# Editing a minibinder against a polymerase nucleotidyl transferase domain-containing protein

The target is a polymerase nucleotidyl transferase domain-containing protein from the Patescibacteria group, or possibly one domain of it.

Target sequence: MLTPNQEKYLQAIPEDKVIHIQPFNPKVRESAKEIISQIKGKLPDLGVFFGGASALGIAGQNDIDLNILSVPEEYDKHLPILKELFGEPTKTSFSLVEWEFKRNGFDVELYLTDRNSSALQEQIKTFEILRDNPGYRKKYEQIKLSSDSLSFREYMRRKYEFFSRLIQD

Starting binder: MSIWELLKEAEEIDEFYDDNEEASEAVQKFYIKQGYKLLDVYPKTPDILVAELTSPKWTVKAFFDGKDGLWFRLKKN

Backbone model:
């Protein structure tokens, strides 16, 4: 069952928005590793979580989703370095600073984030389950493939329902 | 109050409202109380309202976004 916040998010998605699913492109992982190496070269003590379909090696949008694991109290310490590497943030909030850019043709969403946030912890937990369970990973990939060129809103509903069952188990 | 504390307070205010225009008015009042001056309010899209505020130290664009919630772009003056 979807949370009230998930229902609110779904209603904000335009009804005519579609999703496009592509076969996994291994070059997306190479590009992600390059970005991670840039970060680790300057901020070696911070973990970087690479998640999503690209990290799992399955079909999707071939985008790169990276979370630099920090705490809001330390953002001022890290931001000058990250701005030197990636420029001005696209979006800033108390718990999250985001850069959006392209690397080697792939869309990148890079986050400086609170490692203690419940949302991030849940994202990591679901990734680890999918990483470690080929049956669930295959089901997730089939949801993506069956959604190609169809409603983005319906794809996200199916995704939320899938992850809800995944966490319960 | 640091810029990060101001962002936190603004985000807590925003959570109180479902309507972007009402949320924006409340957050503007908060920033004005902190010594900011309102520069502009405008729709970026039908779903995103922007309020731009400035102080001697910071210019802040607040994006009241139905999809992503309240987020900002900051410029140090």
């Amino acid at each position: 069952m979807l949370t009230p916040n998930q229902e609110k998010y779904l209603q904000a998605i335009p009804e005519d928005k579609v999703i496009h699913i592509q076969p996994f492109n291994p070059k997306v992982r190479e590009s992600a590793k390059e970005i991670i190496s840039q970060i680790k070269g300057k901020l070696p003590d911070l973990g970087v979580f690479f998640g999503g379909a690209s990290a799992l090696g399955i079909a999707g949008q071939n985008d790169i989703d990276l979370n630099i694991l920090s705490v809001p109290e330390e953002y001022d310490k890290h931001l000058p370095i990250l701005k030197e590497l990636f420029g001005e943030p696209t979006k800033t909030s108390f718990s999250l600073v985001e850069w959006e850019f392209k690397r080697n043709g792939f869309d990148v969403e890079l986050y400086l984030t609170d490692r203690n946030s419940s949302a991030l912890q849940e994202q990591i937990k679901t990734f680890e389950i999918l990483r470690d369970n080929p049956g669930y990973r295959k089901k997730y990939e089939q949801i993506k493939l069956s959604s190609d060129s169809l409603s983005f809103r319906e794809y996200m509903r199916r995704k939320y329902e899938f992850f809800s069952r995944l966490i319960q188990d | 109050m640091s810029i990060w504390e101001l962002l936190k307070e603004a985000e807590e205010i925003d959570e109180f409202y479902d309507d972007n225009e009402e949320a924006s008015e409340a957050v503007q009042k908060f920033y004005i109380k902190q010594g900011y001056k309102l520069l502009d309010v405008y729709p970026k899209t039908p779903d995103i309202l922007v309020a731009e505020l400035t102080s001697p130290k910071w210019t802040v664009k607040a994006f009241f976004d139905g999809k992503d919630g309240l987020w900002f772009r900051l410029k140090k003056n």

Every structure and binding effect here is predicted by computer, not measured.

## Variant 1: arginine in place of Glu11, asparagine in place of Lys67, tyrosine in place of Phe72

In the binder's first helix, Glu11 touches target Ser93 and Phe94 and hydrogen-bonds to the latter's backbone. Binder loop residue Lys67 rests against target Tyr9 and Ala12, while Phe72, in the fourth strand, packs against target Thr92 and pairs with its backbone. What follows from replacing all three?

Result: Computed binding goes down. Arg11 keeps only the packing against target Phe94, Asn67 just grazes target Ala12, and Tyr72 retains only the backbone bond. Binder Trp4 also stops packing against target Asp76. Any of these losses could contribute.

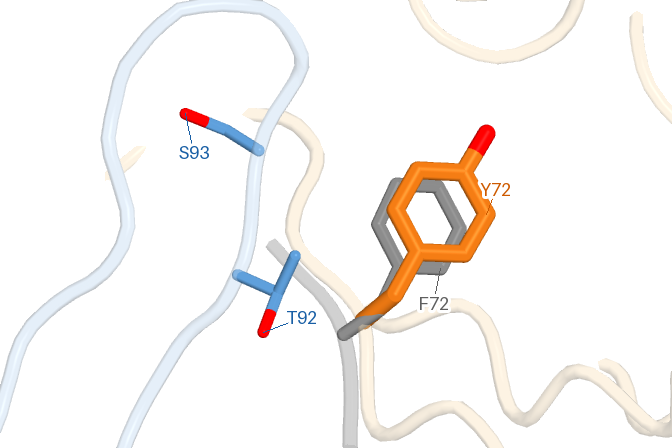
Tyrosine in place of Phe72 beside target Thr92 and Ser93, with the old side chain gray, the new one orange and target residues blue. Throughout, dashed lines are the polar contacts of just the one model drawn; some don't hold up in repeat predictions, and the text doesn't count them.

## Variant 2: methionine in place of Lys8

Binder Lys8, in the first helix, lies against target Phe94. How does an uncharged chain of similar length compare?

Result: This edit is predicted to weaken binding. Met8 touches the same ring, so the contacts do not explain the decline.

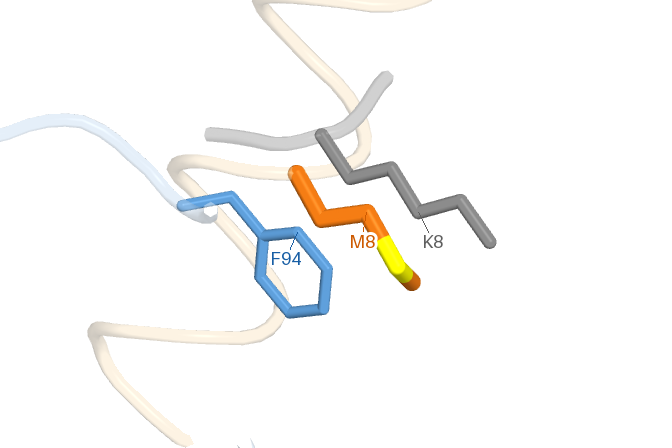
Methionine in place of Lys8, beside target Phe94.

## Variant 3: tyrosine in place of Trp4, valine in place of Lys67, histidine in place of Phe72

Binder Trp4, in the first helix, nestles among target Tyr75, Asp76, Leu79, Thr92 and Val97, hydrogen-bonding to the aspartate. What happens when it changes along with the loop lysine and strand phenylalanine?

Result: The modelled interface deteriorates, and the binder cannot be placed reliably. Tyrosine may fill the tryptophan's site poorly, though that edit is not isolated.

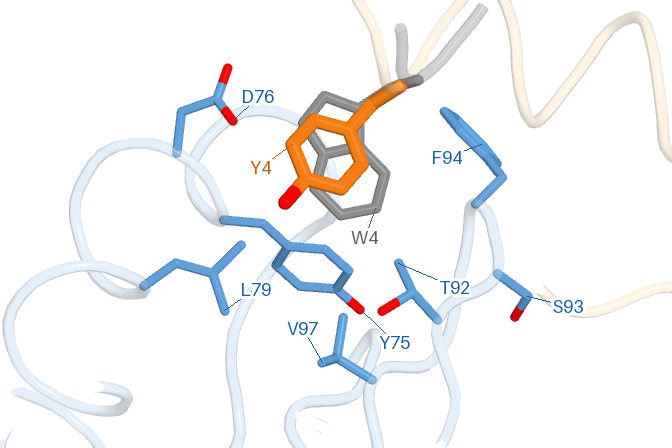
Tyrosine in place of Trp4, among target residues including Tyr75, Asp76, Leu79 and Val97.

## Variant 4: tryptophan in place of Lys8

Binder Lys8 has an aromatic partner, target Phe94. What does a large ring do here?

Result: Computed binding goes down sharply, with no dependable arrangement of the complex. Since methionine also fares worse, lysine's charge may matter, and tryptophan's bulk may add a further cost.

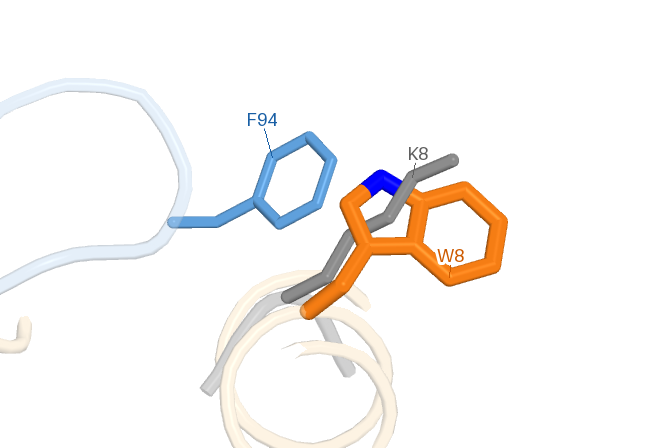
Tryptophan in place of Lys8, with target Phe94.

## Variant 5: glutamine in place of Leu7, serine in place of both Glu11 and Phe72

Binder Leu7, in the first helix, touches target Ser93. With Glu11 and Phe72, it covers the target stretch from Thr92 to Phe94. How do neutral polar replacements fare?

Result: This variant is expected to be a much weaker binder, and its position is uncertain. The short serines may leave too little surface for packing.

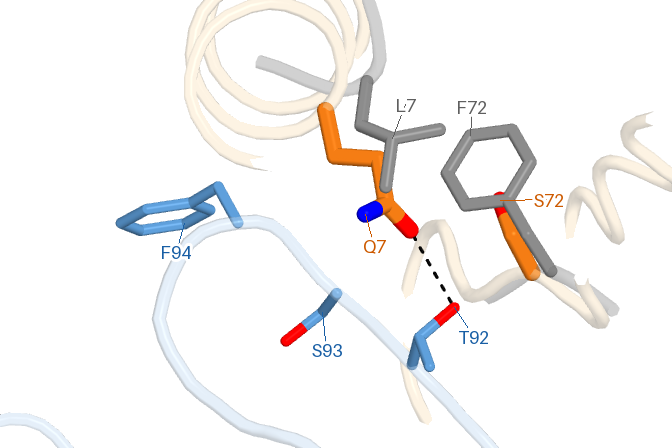
Serine in place of Phe72 and glutamine in place of Leu7, with target Thr92, Ser93 and Phe94.

## Variant 6: phenylalanine in place of Glu11, glutamine in place of Asp68, threonine in place of Arg73

In the binder's fourth strand, Asp68 forms a salt bridge with target Lys91, and Arg73 hydrogen-bonds to the backbone of target Thr90. What if both change along with Glu11?

Result: The edits are expected to reduce affinity greatly, and no trustworthy pose emerges. Glutamine cannot form the salt bridge, nor phenylalanine the glutamate's hydrogen bond, so lost polar pairing is a plausible cause.

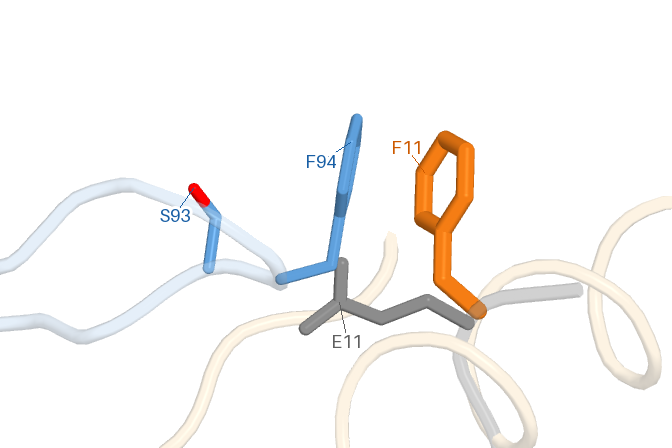
Phenylalanine in place of Glu11, with target Ser93 and Phe94.

## Variant 7: valine in place of Lys67

Besides touching target Tyr9 and Ala12, binder Lys67 sits near another positive charge, target Lys17. Does a small hydrophobic replacement matter?

Result: Computed binding is essentially unchanged, and the starting sequence remains the working design. Val67 keeps both packing partners, suggesting that the charge is dispensable but that removing it brings little by itself.

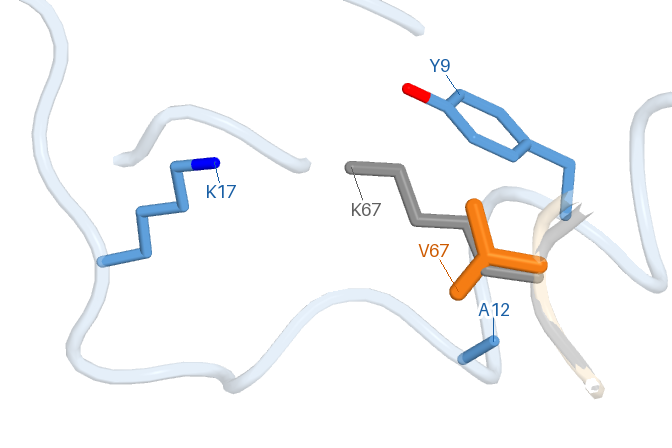
Valine in place of Lys67, with target Tyr9, Ala12 and Lys17.

## Variant 8: glutamine in place of Phe16, aspartate in place of Thr59, leucine in place of Lys67

Binder Phe16, in the first helix, and Thr59, in the third strand, make no consistent target contact. What happens when they change and leucine takes the lysine's spot against target Tyr9 and Ala12?

Result: The modelled interface improves, and all three edits enter the working design. Leu67 keeps both partners and reaches target Ile13, while Gln16 and Asp59 stay unengaged. Leucine's longer reach may suit this hydrophobic patch better than valine's, though the other edits could share the credit.

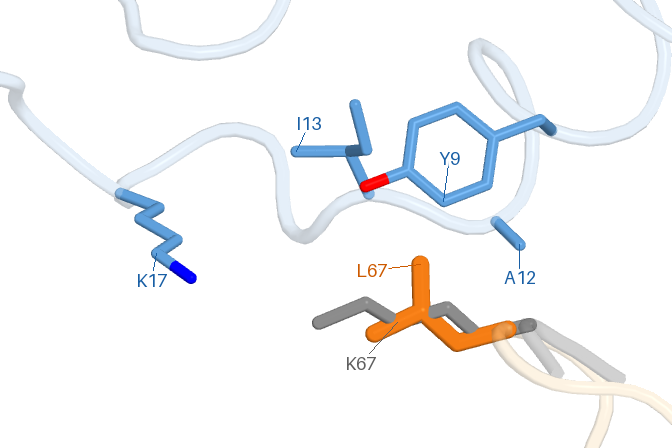
Leucine in place of Lys67, with target Tyr9, Ala12, Ile13 and Lys17.

## Variant 9: lysine in place of Pro43, threonine in place of Lys57, glutamine in place of Arg73

Binder Pro43, in the first strand, and Lys57, in a loop, lack steady target partners, whereas Arg73 bonds to the backbone of target Thr90. How does this combination compare?

Result: Computed binding goes up, and the edits are carried forward. Gln73 preserves the bond, and the other two gain no partners. Binder Leu7 loses a contact with target Phe94, and binder Asp18 a salt bridge with target Lys8. These contacts leave the gain unexplained.

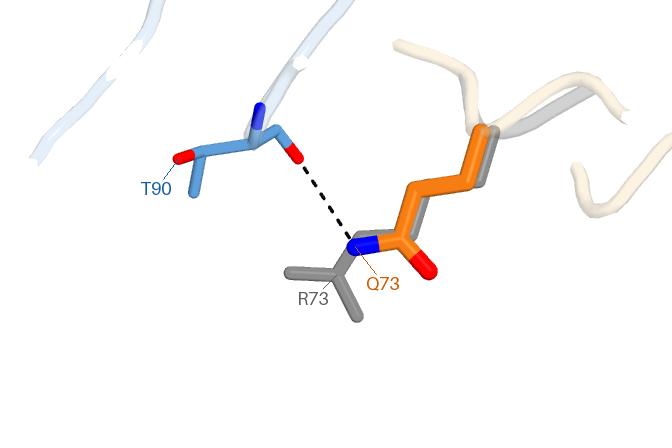
Glutamine in place of Arg73, beside target Thr90.

## Variant 10: proline in place of Leu67, glycine in place of Gln73, methionine in place of Leu74

Binder Leu67 meets target Tyr9 and Ala12, Gln73 bonds to target Thr90, and its strand neighbor Leu74 brushes target Glu88 and Thr92. What is the net effect of replacing them?

Result: The modelled interface deteriorates severely. Met74 settles against target Thr92, but Pro67 loses target Tyr9 and Gly73 loses the hydrogen bond. Flexible glycine may also destabilize the strand.

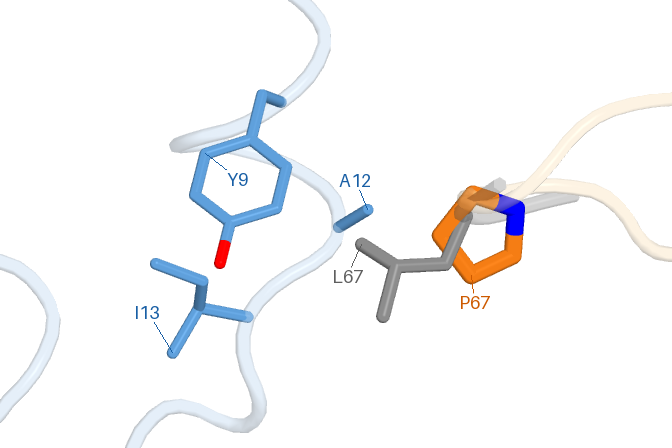
Proline in place of Leu67, with target Tyr9, Ala12 and Ile13.

## Variant 11: arginine in place of Glu11, tryptophan in place of Phe72, leucine in place of Gln73

These binder residues hydrogen-bond to the target backbone at Phe94, Thr92 and Thr90, respectively. What comes of editing them together?

Result: The combination is predicted to weaken binding greatly, leaving the pose too uncertain to read contacts. Disruption of those bonds is one possible reason.

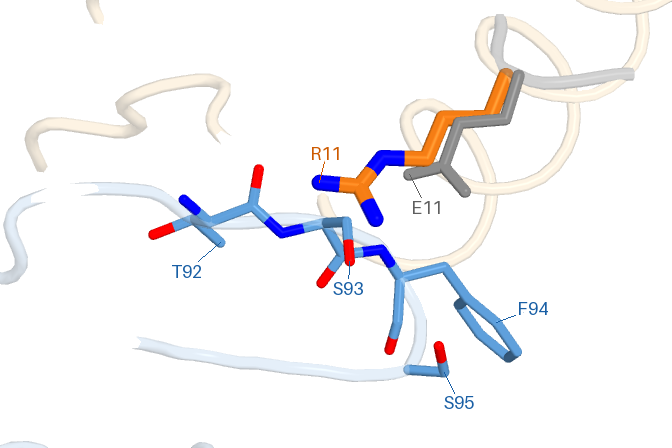
Arginine in place of Glu11, with the variant laid onto the earlier design's pose beside target Thr92, Ser93, Phe94 and Ser95.

## Variant 12: proline in place of Gly66

Binder Gly66 precedes Leu67 in the loop and has no lasting target contact. How does a more rigid residue affect things?

Result: This edit is expected to enhance affinity and joins the working design. Pro66 only skims target Ala12, so the benefit may come from holding the loop in a suitable shape.

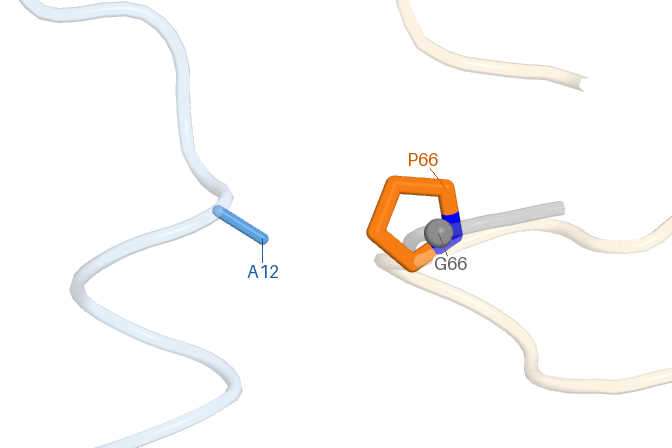
Proline in place of Gly66, near target Ala12.

## Variant 13: valine in place of Leu70, tyrosine in place of both Phe72 and Leu74

Along the binder's fourth strand, Leu70 lightly touches target Ser93, while Phe72 bonds to target Thr92 and Leu74 grazes it. What do the new side chains change?

Result: Computed binding goes down. Val70 and Tyr72 keep the old contacts, and Tyr74 packs against target Thr92. Binder Trp4 trades its hydrogen bond to target Asp76 for one to the backbone of target Pro72 and loses target Val97. Binder Leu7 leaves target Ser93, while Glu11 gains bonds to target Ser95. The helix's altered seating may cost more than the new contacts supply.

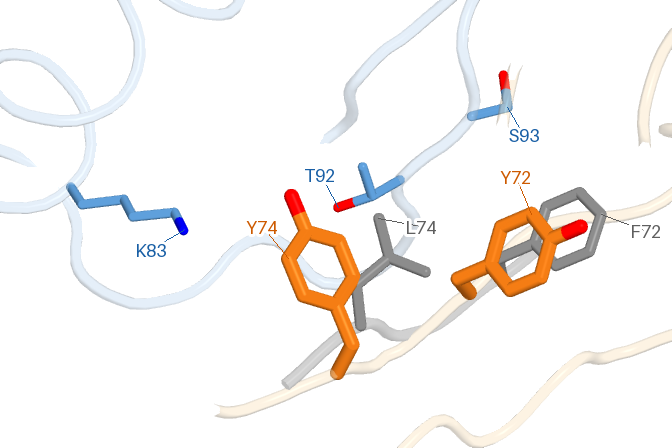
Tyrosine in place of both Phe72 and Leu74, with target Lys83, Thr92 and Ser93.

## Variant 14: lysine in place of Glu11, phenylalanine in place of Leu67, glutamate in place of Gln73

Binder Glu11 and Gln73 bond to the target backbone, and Leu67 covers target Tyr9, Ala12 and Ile13. How do two charge changes and a ring fare?

Result: The variant is expected to be a far weaker binder, with no reliable placement. Altered hydrogen bonding or crowding at the loop could be responsible.

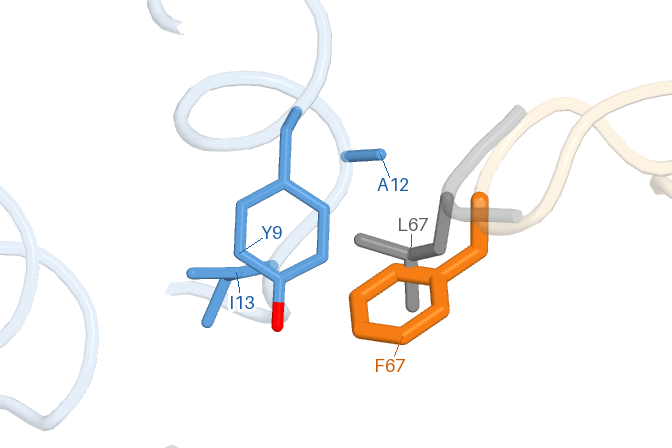
Phenylalanine in place of Leu67, with target Tyr9, Ala12 and Ile13.

## Variant 15: histidine in place of Glu11

Binder Glu11 still touches target Ser93 and Phe94 and bonds to the latter's backbone. What happens when it alone changes?

Result: Computed binding holds roughly level, and the working design keeps glutamate. His11 retains only the packing against target Phe94. The hydrogen bond therefore seems dispensable, and its loss alone is unlikely to explain the earlier declines.

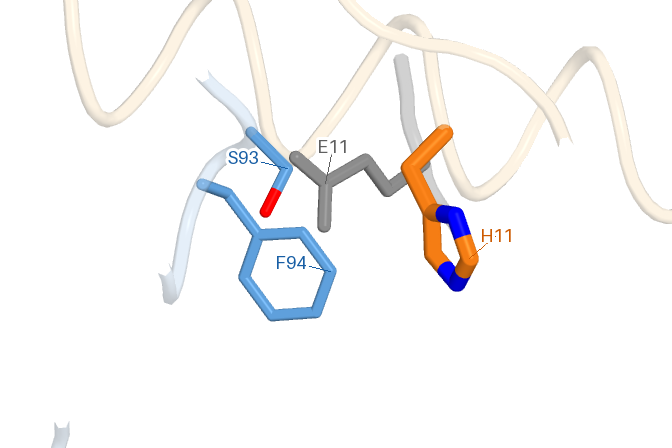
Histidine in place of Glu11, beside target Ser93 and Phe94.

## The final design and what the target wants

Variant 12 is the best overall and is expected to be a much stronger binder than the start. It carries Gln16, Lys43, Thr57, Asp59, Pro66, Leu67 and Gln73.

Final sequence: MSIWELLKEAEEIDEQYDDNEEASEAVQKFYIKQGYKLLDVYKKTPDILVAELTSPTWDVKAFFDPLDGLWFQLKKN

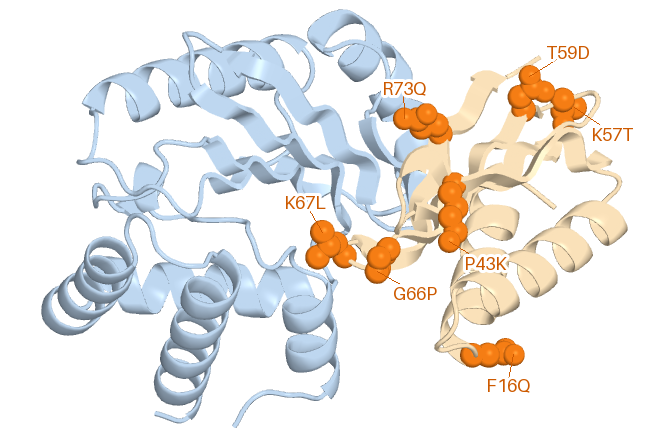
The final complex, with the target pale blue, the binder pale orange and side chains that differ from the start as orange spheres.

On the binder's first helix, the predictions favor tryptophan at position 4, packed among target Tyr75, Leu79 and Val97 and bonded to target Asp76. Binder Leu7, Lys8 and Glu11 cover target Ser93 and Phe94, with histidine tolerated at 11.

On the fourth strand, the favored designs keep Asp68 and Trp71 against target Lys91, Phe72 paired with the backbone of target Thr92, and glutamine or arginine at 73 bonded to target Thr90. In the loop, they have rigid proline at 66 and a medium-sized aliphatic residue, leucine, at 67, facing target Tyr9, Ala12 and Ile13.

The predictions argue most directly against methionine or tryptophan at binder position 8. Every variant replacing Trp4 or Phe72, putting a positive charge at 11, or putting proline or phenylalanine at 67 also fares worse, although each of those edits comes with others.